# Reshaping a minibinder for a Vibrio AbiGi antitoxin

A phenylalanine on one of the target's helices offered its aromatic ring to a small binder, which met it with side chains from its strands. The target was an abortive infection system antitoxin of the AbiGi family from Vibrio, possibly a single domain of the protein.

Target sequence: MSPKSHTLFHFTRDMEVVKFILKGGFWPRYCVEDIHWMDNKINRKVALPMVCFCDIPLSRIGEHVKFYGEFGLGMSREWAERNGLNPIMYLLPNSKLASAMKAVDLNVEKLDDESALKEMEYVLSYCKPVVGEMTINGRVETKEFFQESEWRFIPVNHNIESYLIEFEYEDARKLEEENQKTKEFTSLTLEPNDVKYIFVKKDSDIPEMIKFIQSEMDDFVSSDIKVLMSRVISLESISNDM

Starting binder, 75 residues: MKAYLVRNREDDDKDMLIPVDDDGNARIYRANGTSEPATPDNFGGATEIDDALDWLEDNGYDYEEYDKKRQRPRR

The predicted pose of the binder on its target:
């Protein structure tokens, strides 16, 4: 039996986001993805409702926390599987596999069948190039997406839009309306026993997180809450021993 | 809000997507990934969308109402 990664990590810059997640689950928000690598001319970018996680060993989180934030959650693999999370399929640009995917997509479009189009849409929402460009702080940079080992939750629900095109997500009122729908209908819930780690930035943050768990999550069995509190760990503490 | 997919008969680099809000304000999304507010100068002086679409047909374009449910976020 080989050792396996059993934890998916979600990082954020704000402890209040971790508190929000612990109390109400993960909120799939519309995130902009550049899809012009699929030869799109019009609608080169779309916003997809999603929650993102990384599948890396704990010893390698340093680069990720610098980029994504120093607060977060480590979720069990069993929780991820039960909730239908999937890893990203990374495609090498200009490869036979990438061209085959484009060809299948074009053939599905020719069928002119709403169900087939929606299924292909869903497949493509889990696809990224191995390397591509993204805008970081106003600059276009090349990034090796494959090294993030991304997993996604993509909600499917008849009450939400499966994607937003540029003129829709640029309308702040429309975007907020659609984000509220994903919160209402598709929040990704969790239980205390699903949480393997709660990350905070500094040791001095730990008491605030513990106090939050004690006061705001008291609907759960007391022993489960005690275990959850034991999962709080500071990145300050880890970095000193790594 | 309605949107129109506008295709140039000779050069698909000139294709456009033109959303029009409930107040009649339009924006042009271009094949090169840029966008800008639409003005009558974009449509031969037309100030109403129906007249703008007529001008576009007279000037080398075909159009259809964009239908998100049957069209992919591309092409």
């Amino acid at each position: 039996m080989s050792p396996k990664s059993h934890t998916l990590f979600h990082f954020t810059r704000d402890m209040e986001v971790v508190k929000f997640i612990l109390k109400g689950g993960f909120w799939p928000r519309y995130c902009v993805e550049d899809i012009h690598w699929m030869d799109n001319k019009i609608n080169r970018k779309v916003a997809l409702p999603m929650v993102c996680f990384c599948d890396i060993p704990l010893s390698r989180i340093g680069e990720h926390v610098k980029f994504y934030g120093e607060f977060g959650l480590g979720m069990s693999r069993e929780w991820a599987e039960r909730n239908g999370l999937n890893p990203i399929m990374y495609l090498l640009p200009n490869s036979k596999l990438a061209s085959a995917m484009k060809a299948v997509d074009l053939n599905v479009e020719k069928l002119d069948d709403e169900s087939a189009l929606k299924e292909m849409e869903y497949v493509l929402s889990y696809c990224k190039p191995v390397v591509g460009e993204m805008t970081i702080n106003g600059r276009v940079e090349t990034k090796e997406f494959f090294q993030e080992s991304e997993w996604r939750f993509i909600p499917v629900n008849h009450n939400i839009e499966s994607y937003l095109i540029e003129f829709e997500y640029e309308d702040a009122r429309k975007l907020e309306e659609e984000n509220q729908k994903t919160k209402e209908f598709t929040s990704l819930t969790l239980e205390p026993n699903d949480v393997k780690y709660i990350f905070v930035k500094k040791d001095s943050d730990i008491p605030e997180m513990i106090k939050f768990i004690q006061s705001e999550m008291d609907d759960f069995v007391s022993s489960d809450i005690k275990v959850l509190m034991s999962r709080v760990i500071s990145l300050e503490s880890i970095s000193n021993d790594m | 809000m309605k949107a129109y997919l506008v295709r140039n008969r000779e050069d698909d680099d000139k294709d456009m997507l033109i959303p029009v809000d409930d107040d009649g304000n339009a924006r042009i999304y271009r094949a090169n990934g840029t966008s800008e507010p639409a003005t009558p100068d974009n449509f031969g002086g037309a100030t109403e969308i129906d007249d703008a679409l007529d001008w576009l047909e007279d000037n080398g374009y075909d159009y259809e109402e964009y239908d998100k449910k049957r069209q992919r976020p591309r092409r």

That ring was the target's Phe167, contacted by binder residues Met1, Ala3, Leu17, Pro19 and Tyr29. The binder's Asp12 and Asp13 paired with target Lys41, while its basic tail ran past target Tyr163 toward several acidic side chains.

All structures here were predicted, and all changes in binding were computed rather than measured. Each mutant was built on the best design so far, called the template.

## 1. Tyr29Glu and Asn32Gln

The mutant combining Tyr29Glu in the third strand with Asn32Gln in the following loop ranked far worse than the starting design. Tyr29 had rested against target Glu166 and Phe167 and hydrogen-bonded to Glu170, whereas Asn32 only grazed target Arg44. The mutant could not be placed reliably. Swapping a ring for a negative charge beside glutamates was the likely problem, though neither mutation was tested alone.

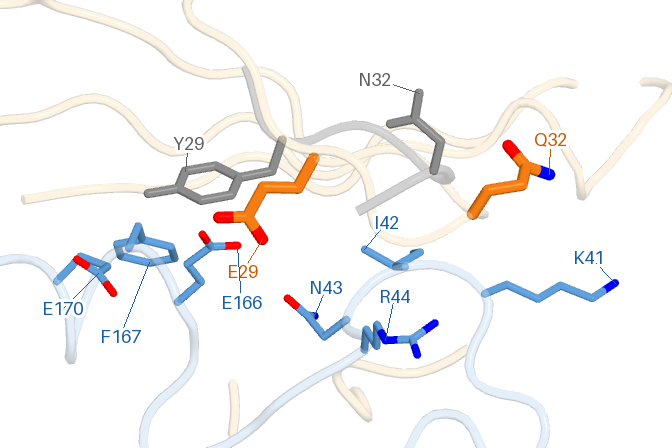
Tyr29Glu and Asn32Gln, with old side chains in gray, new ones in orange, and target residues including Arg44, Glu166, Phe167 and Glu170 in blue. Each close-up shows one of several predicted models, with close polar atoms joined by dashes; the description keeps to bonds found in a majority of the models.

## 2. Arg30Trp

Arg30Trp, also in the third strand, was predicted to be harmless, but brought no gain and was not kept. Both side chains only brushed target Lys41 and Ile42, which probably explains why such different chemistry mattered so little.

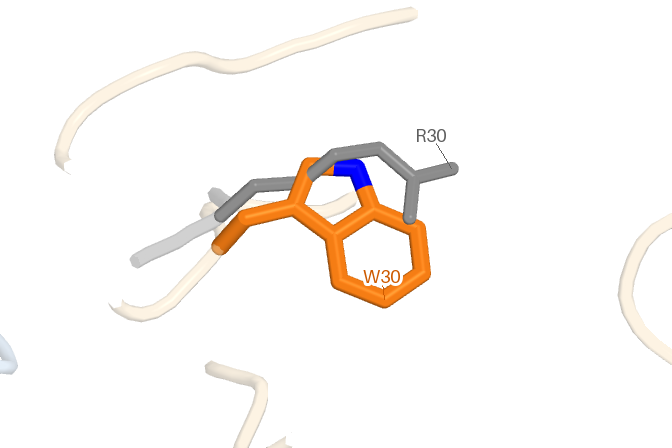
Arg30Trp, with no target residue near enough to be drawn.

## 3. Asp12Trp and Tyr66Leu

Together, the loop mutations Asp12Trp and Tyr66Leu were expected to reduce affinity sharply. Asp12 had formed a salt bridge with target Lys41, and Tyr66 had leaned on target Ile165. Tryptophan cannot supply that charge, and leucine has less reach than tyrosine, but without a dependable model of the complex either could have been responsible.

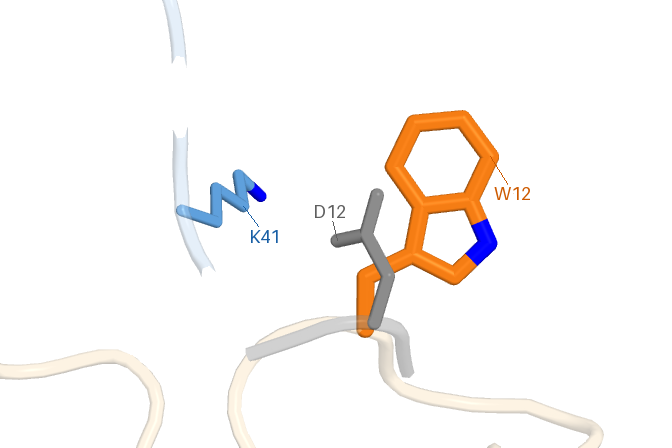
Asp12Trp beside target Lys41, with the mutant laid onto the template's pose.

## 4. Pro19Asp and Lys68Glu

The predicted effect of Pro19Asp with Lys68Glu was strongly negative. Pro19, in the second strand, had touched target Phe167. In the tail, Lys68 had formed salt bridges with target Glu161 and Glu168 and a hydrogen bond to the backbone of Tyr163. No convincing binding arrangement emerged, plausibly because one new carboxylate would face a nonpolar ring and the other an acidic patch.

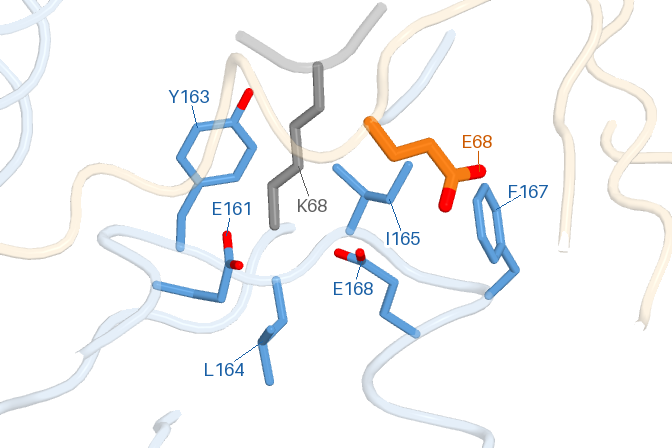
Lys68Glu laid onto the template's pose, near target Glu161, Tyr163 and Glu168.

## 5. Arg72Ser and Arg74Leu

With Arg72Ser and Arg74Leu in its tail, this mutant ranked better and became the template. The arginines had paired with target Asp105 and Glu109, respectively. Ser72 instead hydrogen-bonded to target Glu121 and lay against Tyr163, while Leu74 settled among target Ile35, Met38, Val46, Leu48 and Ser125. Covering this largely hydrophobic patch may have outweighed the lost salt bridges, although the serine could also have contributed.

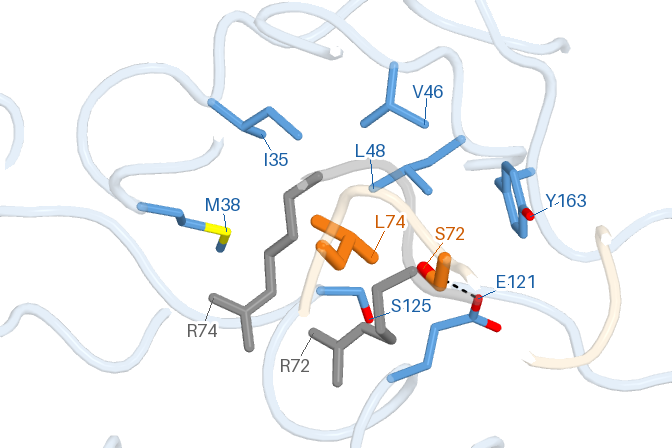
Arg74Leu and Arg72Ser near target Ile35, Met38, Val46, Glu121 and Tyr163, with the old binder laid onto the new pose.

## 6. Leu17Ile and Pro73Leu

Leu17Ile in the second strand and Pro73Leu in the tail left the ranking about the same, so the template stood. Ile17 still met target Phe167 and also reached Ile42. Leu73 retained the proline's contacts with target Ile35, Val46 and Tyr163, and exchanged Ile165 for Leu124. Each nonpolar replacement seemed to do much the same job as its predecessor.

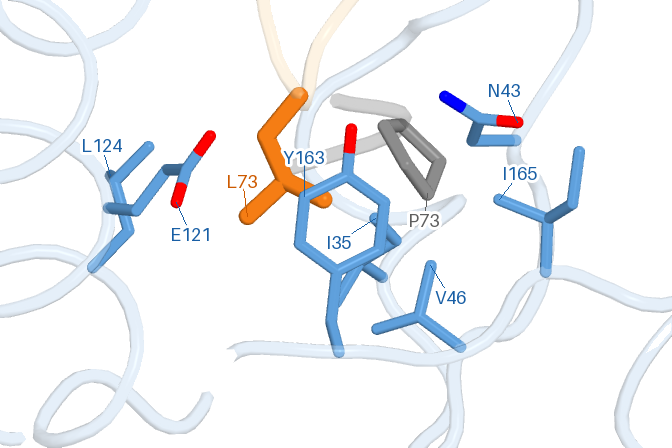
Pro73Leu among target Ile35, Asn43, Val46, Leu124 and Tyr163.

## 7. Asp15Asn and Tyr29Phe

Pairing Asp15Asn with Tyr29Phe was expected to hurt. Phe29 stayed against target Glu166 and Phe167 but lacked the hydroxyl that had bonded to Glu170. Loop residue 15 lost its charge and its contact with target Ile42, and only skimmed Lys41. Either loss might have mattered, conservative as both swaps looked.

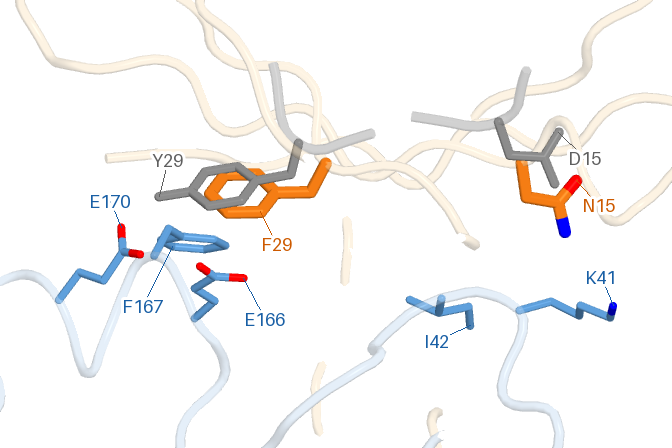
Tyr29Phe and Asp15Asn with target Lys41, Ile42, Glu166, Phe167 and Glu170.

## 8. Leu17Met and Pro19Leu

Leu17Met and Pro19Leu, both in the second strand, were predicted to be harmful as a pair. Both positions still touched target Phe167, and Met17 added Ile165. Elsewhere, binder Tyr29 lost its hydrogen bond to target Glu170, and binder Pro73 parted from target Ile35. The longer side chains may have nudged the binder out of its previous fit.

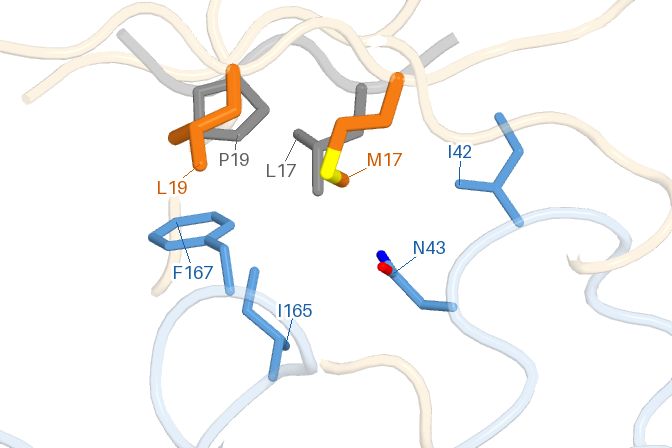
Leu17Met and Pro19Leu near target Ile42, Ile165 and Phe167.

## 9. Tyr29Arg and Arg70Thr

The mutant carrying Tyr29Arg and Arg70Thr ranked far worse. It removed the ring beside target Phe167, along with a tail arginine that had paired with target Asp112 and touched Leu117. Its position on the target was left uncertain. Both charges had now fared badly at position 29, suggesting a preference for an aromatic residue, though each came with another mutation.

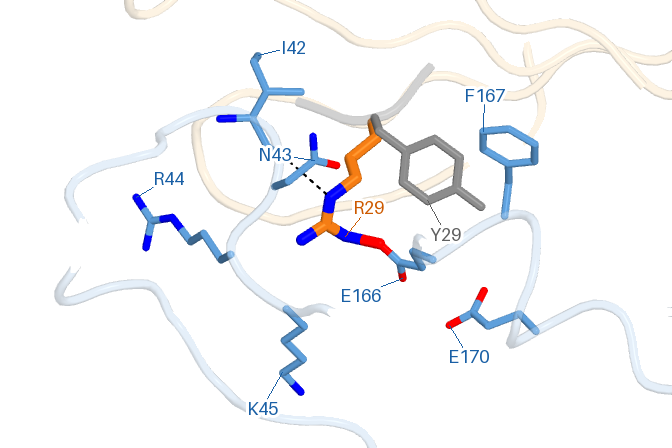
Tyr29Arg with target residues including Arg44, Glu166, Phe167 and Glu170.

## 10. Asp13Glu and Arg75Ser

For Asp13Glu with Arg75Ser, the predicted effect was negative. In its loop, Glu13 preserved the salt bridge to target Lys41. The terminal Arg75 had paired with target Asp105 and lain along Leu117 and Leu124, whereas serine offered only hydrogen bonds to Asp105 and Glu109. Reduced packing at the tip may have been costly, and binder Ala3 and Leu17 also slipped off target Phe167.

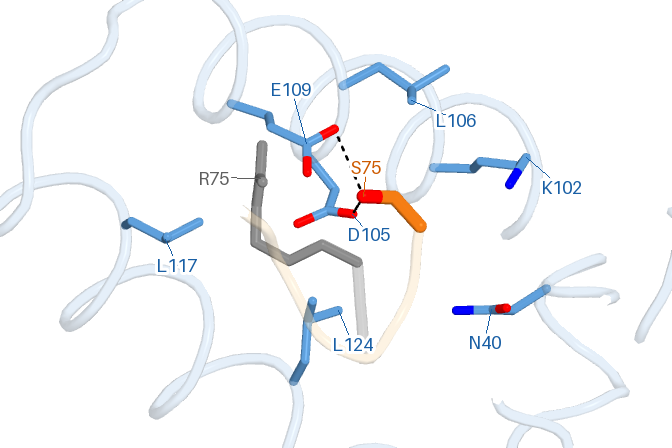
Arg75Ser near target Asp105, Glu109, Leu117 and Leu124.

## 11. Met1Leu and Gln71His

Met1Leu and Gln71His were expected to enhance affinity, and both joined the template. At the N-terminus, Leu1 contacted target Ile165 and Glu168 in place of Phe167. In the tail, His71 touched target Tyr163 as faintly as glutamine had. Binder Arg27 reached target Phe167 as Ala3 and Leu17 left it, and binder Lys68 regained its salt bridge to target Glu161.

The benefit may have come from this wider rearrangement. Tyr29's hydrogen bond to target Glu170 disappeared, so that bond was apparently dispensable.

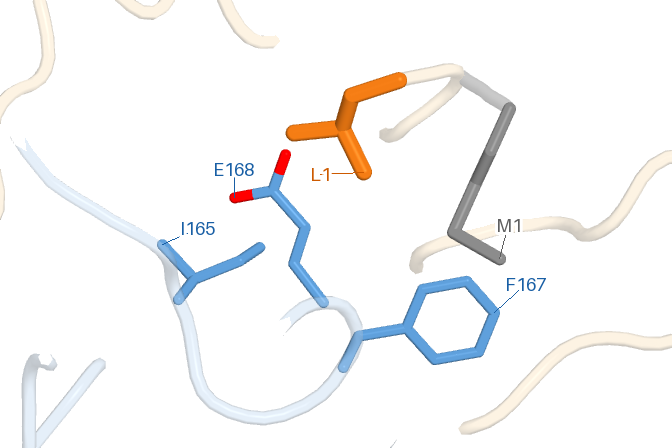
Met1Leu beside target Ile165, Phe167 and Glu168, with the old binder laid onto the new pose.

## 12. Lys68Trp

On its own, Lys68Trp was predicted to be very harmful. The lysine had engaged target Glu161, Glu168 and the backbone of Tyr163, and the mutant had no trustworthy docked structure. Taken with the earlier glutamate, this suggested that the site favored a slender, positively charged side chain.

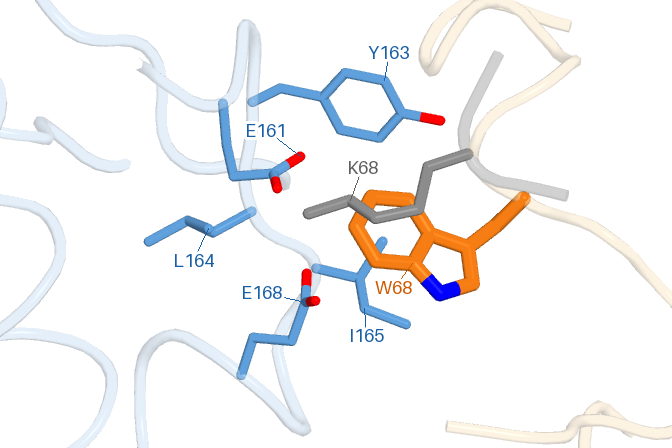
Lys68Trp near target Glu161, Tyr163 and Glu168.

## 13. Arg70Met and Pro73Arg

The tail mutations Arg70Met and Pro73Arg were expected to hurt badly. Met70 could not maintain the salt bridge with target Asp112. Arg73 stayed by target Tyr163 and reached Glu121, but gave up the proline's contacts with Asn40, Asn43 and Val46. Binder Leu1 also lost its packing. A long, charged residue may have suited position 73 poorly, or the missing charge at 70 may have been to blame.

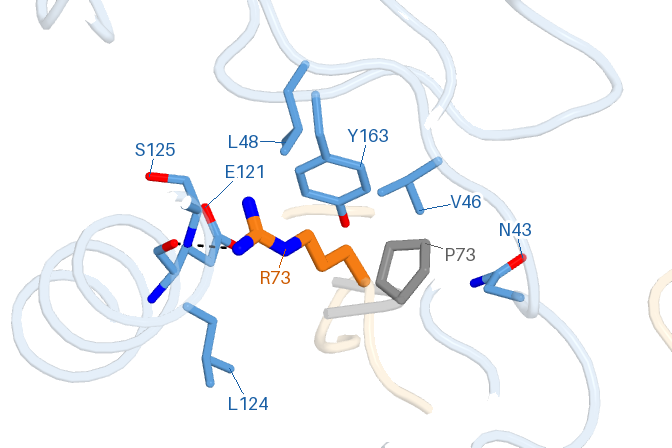
Pro73Arg among target Asn43, Val46, Glu121 and Tyr163.

## 14. Arg75Ile

The single mutation Arg75Ile had a positive predicted effect and was carried forward. Arginine had contacted the target's helical residues Lys102, Asp105 and Leu117. Isoleucine instead lay against target Asn43, its backbone hydrogen-bonding to the backbone of the loop at Lys41, Ile42 and Asn43. Binder Ser72 also gained bonds to target Asp105 and Glu109.

Isoleucine branches close to the backbone and favors an extended chain. That may have encouraged this pairing, which serine had not produced on an earlier template.

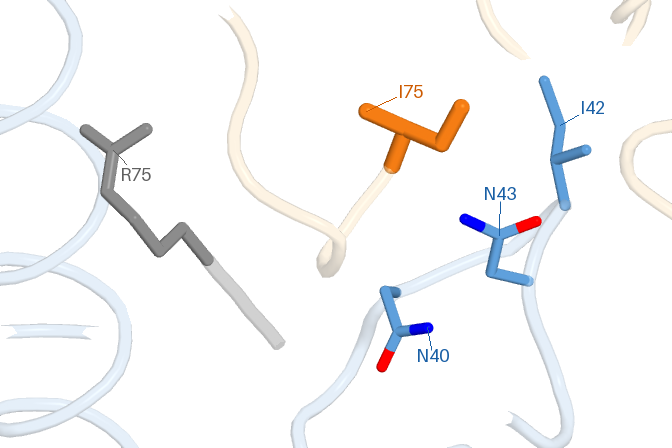
Arg75Ile beside target Asn40, Ile42 and Asn43, with the old binder laid onto the new pose.

## 15. Ala31Gln and Tyr66Met

Introducing Ala31Gln and Tyr66Met, both in loops, gave a mutant that ranked worse. Gln31 touched target Lys41 and Ile42 but lacked alanine's backbone hydrogen bond to Arg44. Met66 rested on target Tyr163 without the hydrogen bond that tyrosine had made. Binder Asp12 also lost its salt bridge, so the new packing seemingly failed to repay the polar losses.

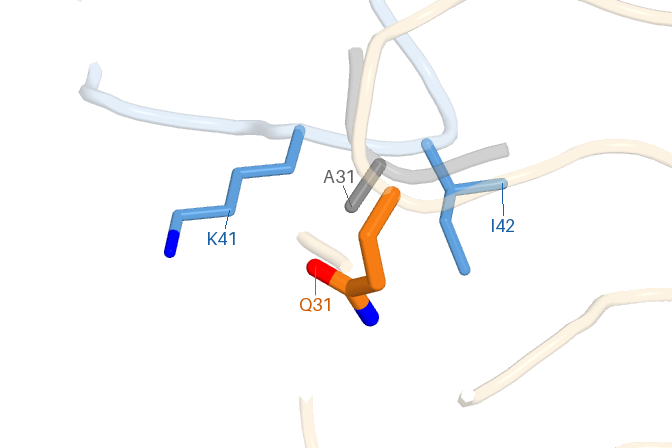
Ala31Gln next to target Lys41 and Ile42.

## 16. Leu1Met and Asp13Arg

Leu1Met with Asp13Arg was predicted to be roughly neutral, and the template stayed. Met1 touched target Phe167 and Glu168. Arg13 found no lasting partner, and neither it nor Asp12 paired with target Lys41. A new salt bridge from binder Lys14 to target Glu109 may have compensated, or the Lys41 pairings may have been worth little.

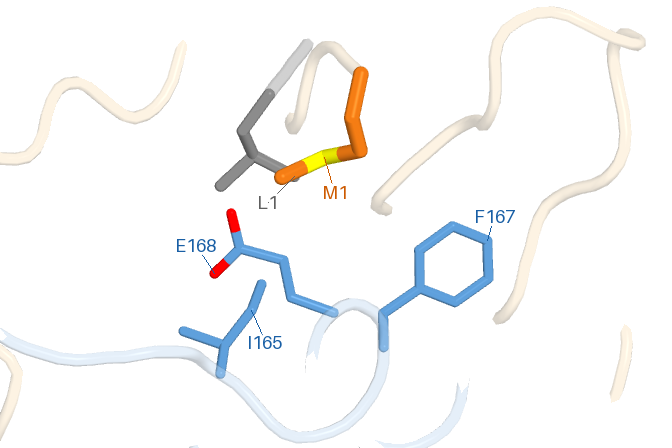
Leu1Met near target Ile165, Phe167 and Glu168.

## The final design and what the target wants

Mutant 14 was the best overall and ranked far better than the start. It carried Met1Leu, Gln71His, Arg72Ser, Arg74Leu and Arg75Ile, and its interface was predicted with confidence.

Final sequence: LKAYLVRNREDDDKDMLIPVDDDGNARIYRANGTSEPATPDNFGGATEIDDALDWLEDNGYDYEEYDKKRHSPLI

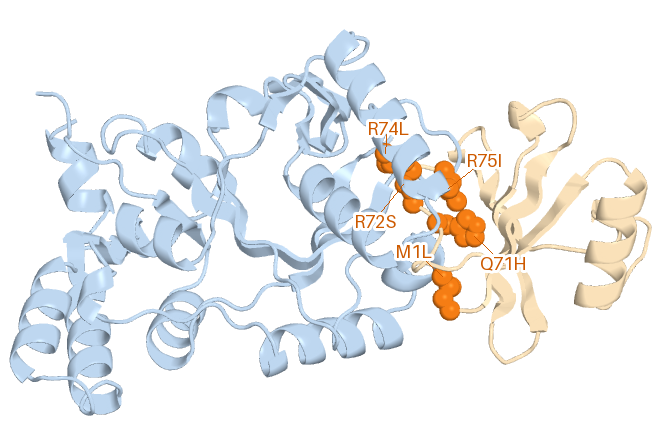
The final complex, with the target in pale blue, the binder in pale orange, and side chains that differ from the start as orange spheres.

The predictions favored a tail with positive charge at its base and nonpolar residues at its tip. The clearest evidence, from single mutations, was for lysine at 68, between target Glu161 and Glu168, and isoleucine at 75, whose backbone paired with the target loop around Ile42. Serine at 72 and leucine at 74 were favored jointly, with the leucine ending up against target Ile35, Met38 and Leu124. Position 73 accepted proline or leucine.

Around target Phe167, the predictions favored keeping the binder's Tyr29 and Pro19, and elsewhere its Tyr66 and Arg70, though all that evidence came from double mutants. Positions 13 and 30 looked permissive. The changes to avoid, by these predictions, were charges at the packing positions 19, 29 and 73, and an acidic or bulky aromatic residue in place of Lys68.